Antibody edits against an RnlA/LsoA toxin domain protein

The target was a bacterial toxin RNase RnlA/LsoA N-terminal domain-containing protein from Sporomusaceae.

Target sequence: MSREKMLNREIIVSTIKKFCTVNYQEFTVSNMIHKGGYRHRVEIEADGSHFYVDFHFRENGSTSIDISSGHHMDKKKQIKDAILGDPTCLLVDSKKKVISE

Starting antibody Fv, with heavy (H:) and light (L:) chains each numbered sequentially: VH: EVQLQESGPSLVKPSQTLSLTCSVTGDSIRSHEWSWIRKFPGNKLEYMGYIDYDGSTFYHPSLKSRISITRDTSKNQHYLQLSSVTTEDTATYYCANGLRGYWGEGTLVTVSA VL: DIVLTQSPATLSVTPGDSVSLSCRASQSLGENLHWYQQKSHESPRLLIKYSRRLSSGIPSRFSGSGSGTDFTLSINSVETEDFGMYFCQQNIVDDETFGGGTKLEIK

Structure prediction before any mutation:
Amino acid sequence: MSREKMLNREIIVSTIKKFCTVNYQEFTVSNMIHKGGYRHRVEIEADGSHFYVDFHFRENGSTSIDISSGHHMDKKKQIKDAILGDPTCLLVDSKKKVISE
Amino acid sequence: EVQLQESGPSLVKPSQTLSLTCSVTGDSIRSHEWSWIRKFPGNKLEYMGYIDYDGSTFYHPSLKSRISITRDTSKNQHYLQLSSVTTEDTATYYCANGLRGYWGEGTLVTVSA
Amino acid sequence: DIVLTQSPATLSVTPGDSVSLSCRASQSLGENLHWYQQKSHESPRLLIKYSRRLSSGIPSRFSGSGSGTDFTLSINSVETEDFGMYFCQQNIVDDETFGGGTKLEIK
């Protein structure tokens, strides 16, 4: 696990918290959970919904984002867009591209 | 409204495979992580492992050679298998989505000749 | 392996007393530490999640605090239904280990 991926981990959680602050009345956002291999998870509870935002930081430098079920389709896209639209939260070399699920 | 129910034999002989079913109602097992936990005599809890919403699994390292967690999404069930049991595997077995506060009632499994 | 050490192992109190239970982690958890109660012949009951978030339906006499490696569950004015086992659990990694438990018993 590279130090660059470790650094982005906390920035990603902060970005998710900012999104949740704007979009929900009550929420909890976990610290990044290491789910074996290249998968990392942020667990969210927001206004009675419970879901995961999973990140796969692949060896080829790509990152995919998956959001578990139990959340409305529009909110899934909005969360992904908030993360992908914040250049500081992505673990990117200037020549690499983050791949959405 | 989410409910979990363990089922399976209460008595297993040493060297056999312990097999349990967790039946879930009120939610899809494809939406969350589902865990197995056991409680030993003496009030000690052991996290055994999970099956995740995408079917991927994790197993506690001390059990990794003997444990299998699988699922049948059409039945909304997941299953625990623990092979080569000994009397030290005597415990109450729970299935859970613990951080949502959902636990099964637990089932006592005794391993005895 | 992340080890969670709970202390004391047993705490004997009279109803009405206020108490604190400790959970210490061998590695930093951030706030990924949760508290459960388990009474005799019952399943574990989630009390506190993410260090300080009271679970739905749990009385406000329960509270949690801490981050990193040192966590506390507090019970303000213990009631008779509070006696039983208390466990902490972490989920910062896949191996979501439990602490050894604290038994809360009547003096």

All structures and changes in binding described here are computational predictions, not experimental observations.

The first design combined H:Leu99Pro, H:Arg100Pro, L:Leu29Val and L:Ile92Leu. In CDR-H3, H:Leu99 had grazed target Glu43 and H:Arg100 had rested against target His50. L:Leu29 had no stable contact, while L:Ile92 in CDR-L3 made a backbone hydrogen bond with target His34. Predicted binding was greatly reduced, and the antibody could no longer be placed reliably. Proline restricts the backbone and removes its amide hydrogen, so the adjacent prolines may have distorted CDR-H3, though this design alone could not assign blame.

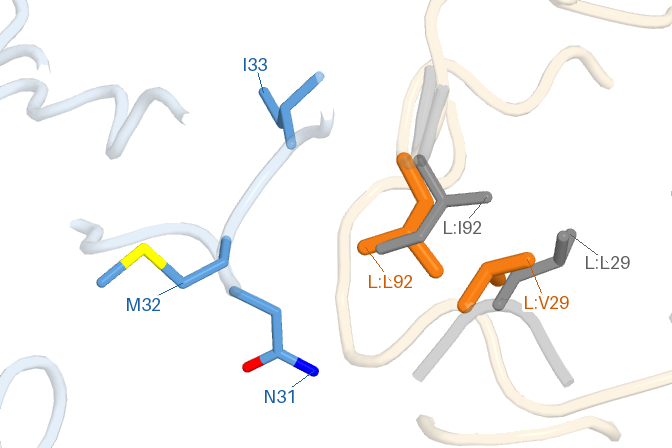
L:Ile92Leu and L:Leu29Val are shown near target Asn31, Met32 and Ile33, with old side chains gray, new ones orange and target residues blue. Throughout, dashed lines are the polar contacts of just the one model drawn; the text counts only contacts that most of the models share.

The next design paired H:Tyr50Ile in CDR-H2 with H:Arg100Leu. The tyrosine had lain against target Lys35, and the arginine against target His50. Computed binding fell sharply. H:Leu100 still met His50, but H:Ile50 hardly reached Lys35, and H:His32 lost its hold on His50. A new hydrogen bond from H:Asp27 to target His71 did not compensate. Removing the aromatic surface beside the lysine was a plausible cause, although the edits were not separated.

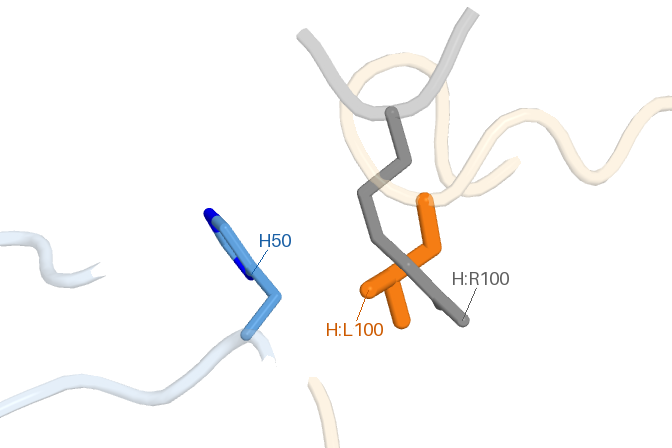
H:Arg100Leu is shown beside target His50.

Again from the starting antibody, H:His32Asp was made together with L:Val93Glu. The histidine, in CDR-H1, had packed against target His50 and hydrogen-bonded to it, including to its backbone. The valine had only brushed target Ile33 and His34. Predicted binding improved, and this became the best design so far. Neither new residue made more than glancing contact, but the heavy chain settled differently. H:Asp27 and H:Ser31 engaged target His71 and H:Tyr53 reached target Ser69, while H:Glu33 let go of target Tyr52. The smaller residue at H:32 may have allowed that adjustment, but the gain belonged to the pair.

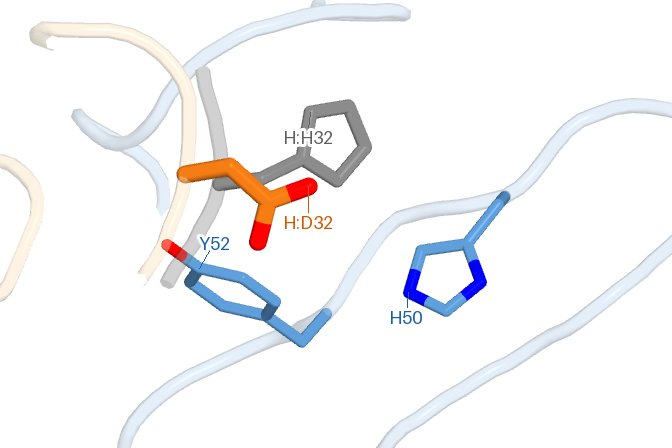
H:His32Asp is shown with target His50 and Tyr52.

Onto this background went H:Ser31Pro and L:Arg53Lys. The serine had packed against target His71, and the arginine in CDR-L2 had hydrogen-bonded to target Thr28. The modelled interaction got weaker. H:Pro31 only skimmed target Gly70, L:Lys53 barely reached Thr28, and the bonds from H:Asp27 to His71 and H:Tyr53 to target Asp66 disappeared. Lysine keeps the charge but lacks arginine's reach and broad hydrogen-bonding group, and proline may have strained CDR-H1. Either could have contributed.

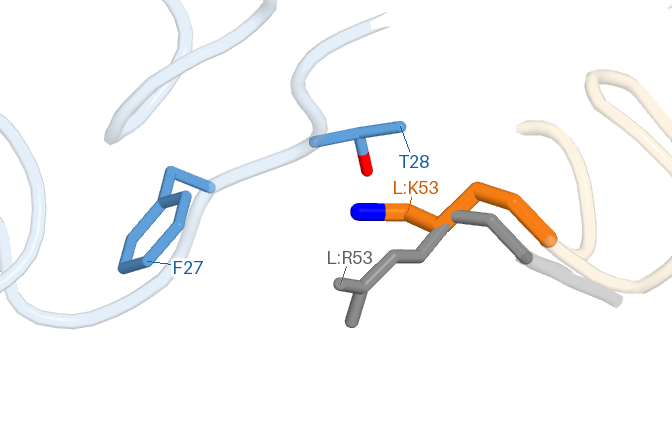
L:Arg53Lys is shown near target Phe27 and Thr28.

H:Tyr50Asp then replaced a tyrosine that both packed against and hydrogen-bonded to target Lys35. The result was a predicted loss. Although an acid might seem a natural partner for lysine, the short aspartate scarcely touched it. H:Asp32 and H:Glu33 gained contact with target Tyr52, but H:Asp52 lost its salt bridge to target Arg39, and H:Asp27 and H:Ser31 left target His71. As with isoleucine earlier, the side chain was probably too small to replace the ring.

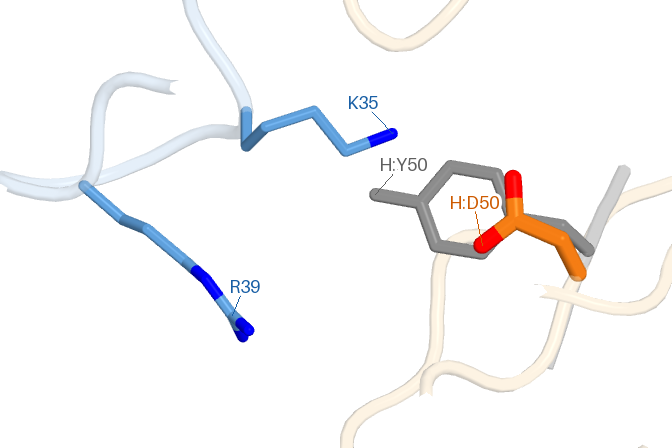
H:Tyr50Asp is shown with target Lys35 and Arg39.

H:Arg100Ile, made alone, changed the residue resting on target His50. Computed binding went up, making this the best design so far. Isoleucine kept that contact, and neighbouring H:Leu99 now packed against target Glu43, His50 and Phe51, although L:Lys49 lost its salt bridge to target Glu45. In this background, a compact hydrophobic residue seemed to seat CDR-H3 more closely. This also cast suspicion on H:Tyr50Ile, rather than the similarly hydrophobic H:Arg100Leu, in their earlier pairing.

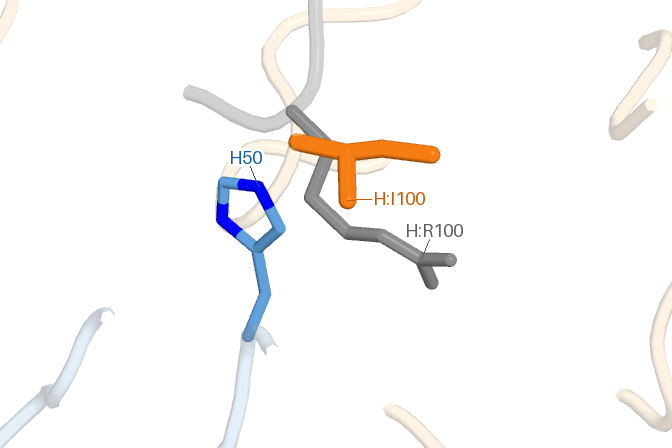
H:Arg100Ile is shown beside target His50.

With the isoleucine retained, H:Leu99Pro altered a leucine that now lay against target Glu43, His50, Phe51 and Tyr52. There was a large predicted loss. Proline kept only a faint touch on Glu43, and H:Glu33 came close to that same negative charge. The L:Lys49 salt bridge returned, but H:Asp52 lost target Arg39 and H:Tyr53 lost its bond to target Asp66. Lost packing and a constrained backbone were the likely reasons, and this edit may also explain much of the first design's result.

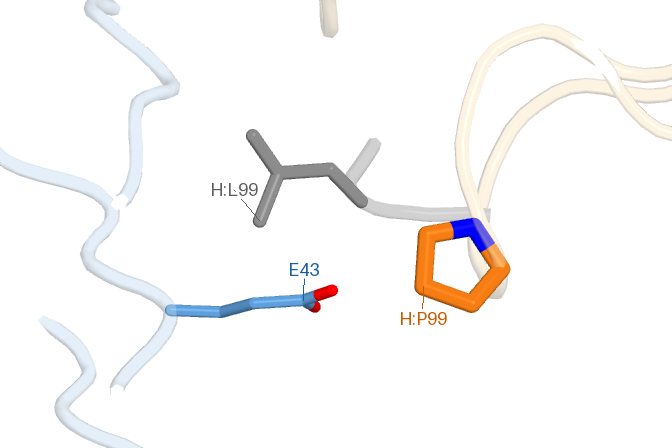
H:Leu99Pro is shown near target Glu43, with the old binder laid onto the new pose.

L:Leu29Val was then tried by itself, at a CDR-L1 position that only brushed target Asn31. Predicted binding was essentially unchanged, and the edit was not kept. Valine made no lasting contact, suggesting that the leucine's light touch mattered little.

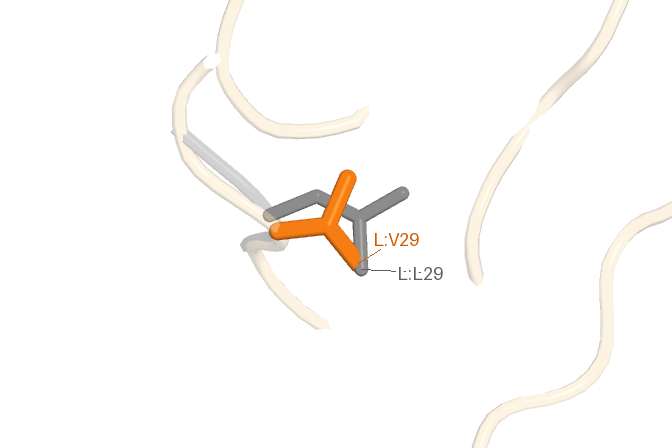
L:Leu29Val is shown with no target residue close enough to draw.

The following design combined H:Asp54Arg, H:Ile100Arg, L:Glu31Ile and L:Ile92Asn. H:Asp54 had formed a salt bridge with target Arg39, and H:Ile100 had packed against target His50. L:Glu31 and L:Ile92 had made backbone hydrogen bonds with target Asn31 and His34, respectively. The modelled interaction got stronger, and this became the best design so far.

Both backbone bonds survived, as might be expected of contacts that need no particular side chain. L:Ile31 added packing against target Ser30, and the restored H:Arg100 kept His50 while hydrogen-bonding to target His71. H:Asp32 also packed against His71, and H:Tyr53 against target Ser68. On the other hand, H:Leu99 withdrew from target Glu43 and His50, H:Asp52 lost its salt bridge to target Arg41, and H:Arg54 lay against Arg39 despite their like charges. Arginines can stack, but nothing showed that this pairing helped. The added contacts may have outweighed those costs, with no edit individually creditable.

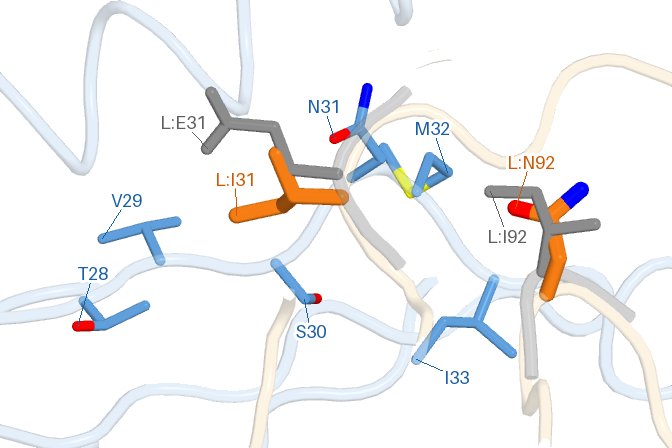
L:Ile92Asn and L:Glu31Ile are shown along target residues Thr28 to Ile33.

From there, L:Ser55Val changed a CDR-L2 residue with no stable target contact. Computed binding stayed about level, so the edit was left behind. Valine also made no contact, and the loss of the salt bridge between H:Asp52 and target Arg39 had no evident cost.

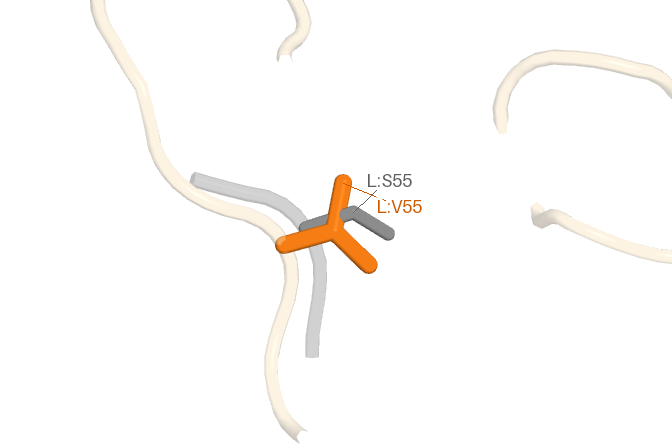
L:Ser55Val is shown with no target residue near enough to include.

H:Tyr53Arg replaced a CDR-H2 tyrosine that packed against target Tyr52, Asp66, Ser68 and Ser69 and hydrogen-bonded to target Asp54 and Asp66. Predicted binding was reduced. The arginine kept to the serines, bonding to the backbone of Ser68, and paired with neither aspartate. New salt bridges joined H:Arg54 to Asp66 and H:Glu33 to target Arg39, but H:Asp32 lost Tyr52 and target His71. The site appeared to prefer a rigid ring with a well-placed hydroxyl over a flexible positive charge.

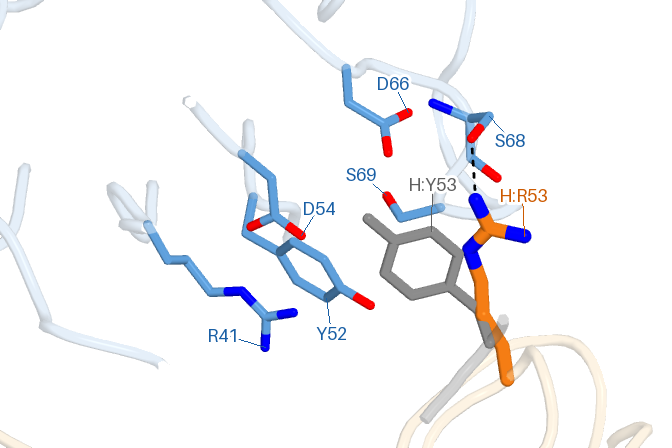
H:Tyr53Arg is shown among target Arg41, Tyr52, Asp54, Asp66, Ser68 and Ser69.

Another design brought together H:Asp27Tyr, H:Ser31Ala, H:Tyr53Phe and L:Leu29Ile. H:Asp27 had hydrogen-bonded to target His71, and H:Ser31 had packed against it while making a backbone bond with target Gly70. H:Tyr53 had the contacts just described, and L:Leu29 grazed target Asn31. Computed binding went down. H:Tyr27 and H:Ala31 still packed against His71, but the hydrogen bonds at both positions were gone. H:Phe53, lacking the hydroxyl, retained only target Ser68, and L:Ile29 made no stable contact. The loss of polar contacts was the likely cause, though its share at each position was unknown.

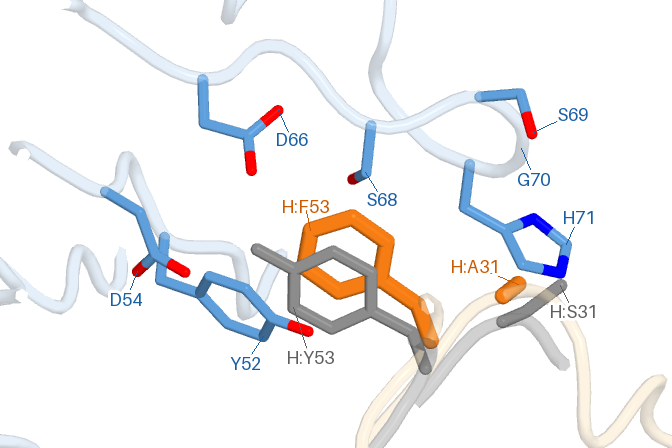
H:Tyr53Phe and H:Ser31Ala are shown with target Tyr52, Asp54, Asp66 and Ser68 to His71.

H:Trp34Tyr exchanged an aromatic CDR-H1 residue that had no lasting contact with the target. The modelled interaction was about as strong as before, and the edit was not retained. Tyrosine likewise stayed off the target, and added contacts from H:Asp32 and H:Arg100 around target His50 and His71 brought no clear benefit.

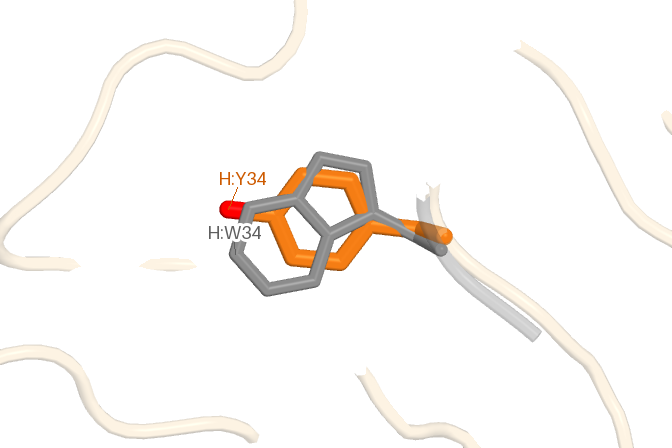
H:Trp34Tyr is shown with no target residue within drawing range.

H:Trp34Tyr was also combined with L:Ser51Ala in CDR-L2, where the serine had no steady contact either. Predicted binding dropped steeply. Neither new residue engaged the target, yet the antibody shifted, and H:Asp52 and H:Arg54 lost target Arg39. Because the tyrosine alone had been tolerated, the alanine or the combination was implicated. The serine may support its loop, but direct contacts did not explain the result.

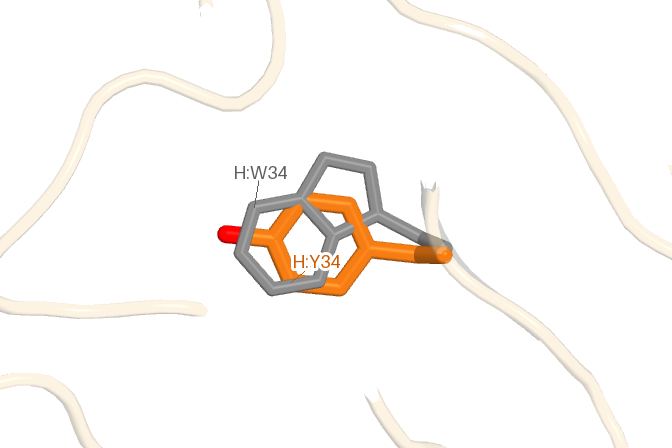
H:Trp34Tyr is shown with the old binder laid onto the new pose and no target residue close enough to draw.

H:Asp32His restored the starting residue where aspartate now hydrogen-bonded to target Tyr52 and packed against target His71. This produced a large predicted loss, with no dependable placement of the antibody. Histidine had been accommodated at the start, so the rearranged interface had probably come to depend on the smaller, acidic side chain.

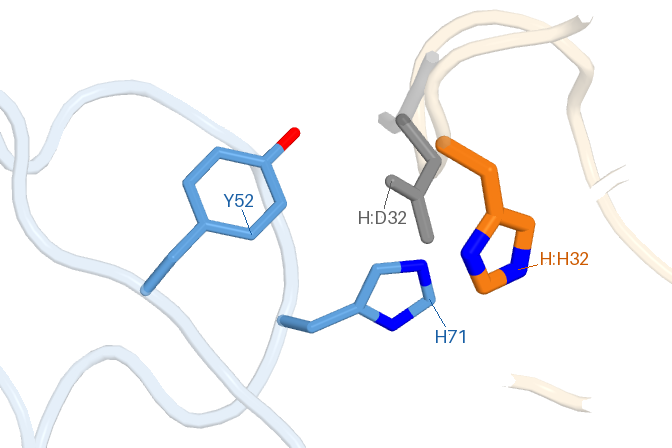
H:Asp32His is shown near target Tyr52 and His71, with the variant laid onto the earlier design's pose.

The best design overall carried H:His32Asp, H:Asp54Arg, L:Glu31Ile, L:Ile92Asn and L:Val93Glu, with H:100 back to arginine. Its predicted binding was greatly improved over the start, and its interface was modelled with confidence.

Final sequence: VH: EVQLQESGPSLVKPSQTLSLTCSVTGDSIRSDEWSWIRKFPGNKLEYMGYIDYRGSTFYHPSLKSRISITRDTSKNQHYLQLSSVTTEDTATYYCANGLRGYWGEGTLVTVSA VL: DIVLTQSPATLSVTPGDSVSLSCRASQSLGINLHWYQQKSHESPRLLIKYSRRLSSGIPSRFSGSGSGTDFTLSINSVETEDFGMYFCQQNNEDDETFGGGTKLEIK

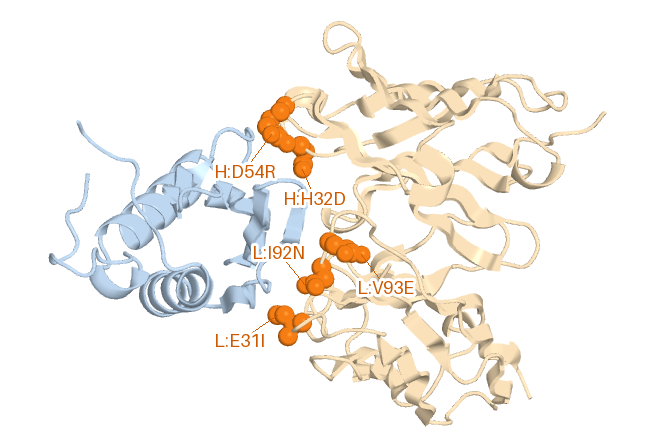
The final complex is shown with the target pale blue, the binder pale orange and side chains that differ from the start as orange spheres.

Against this target, the predictions favor tyrosine at H:50 to cover target Lys35, and at H:53 to combine ring packing with hydrogen bonds to target Asp54 and Asp66. They favor aspartate at H:32, beside target Tyr52 and His71, and less certainly the small polar H:Asp27 and H:Ser31 nearby. H:100 needs to pack against target His50, with isoleucine or arginine preferred according to background, and H:99 is best left as leucine.

The modelled interface also rests on contacts not tested individually. H:Glu33, H:Asp52 and L:Asp94 supply acids for the target's basic patch of Lys35, Arg39 and Arg41. L:Lys49, L:Tyr50 and L:Arg53 offer positive charge and hydrogen bonds to target Glu26, Thr28, Glu43 and Glu45, while the backbones of L:31, L:92 and L:94 hold target Asn31 and His34. The predictions argue against proline in CDR-H3, histidine at H:32 in the final setting, and trading either heavy-chain tyrosine for a seemingly complementary charge. They also advise care with residues such as L:Ser51, which may matter without touching the target.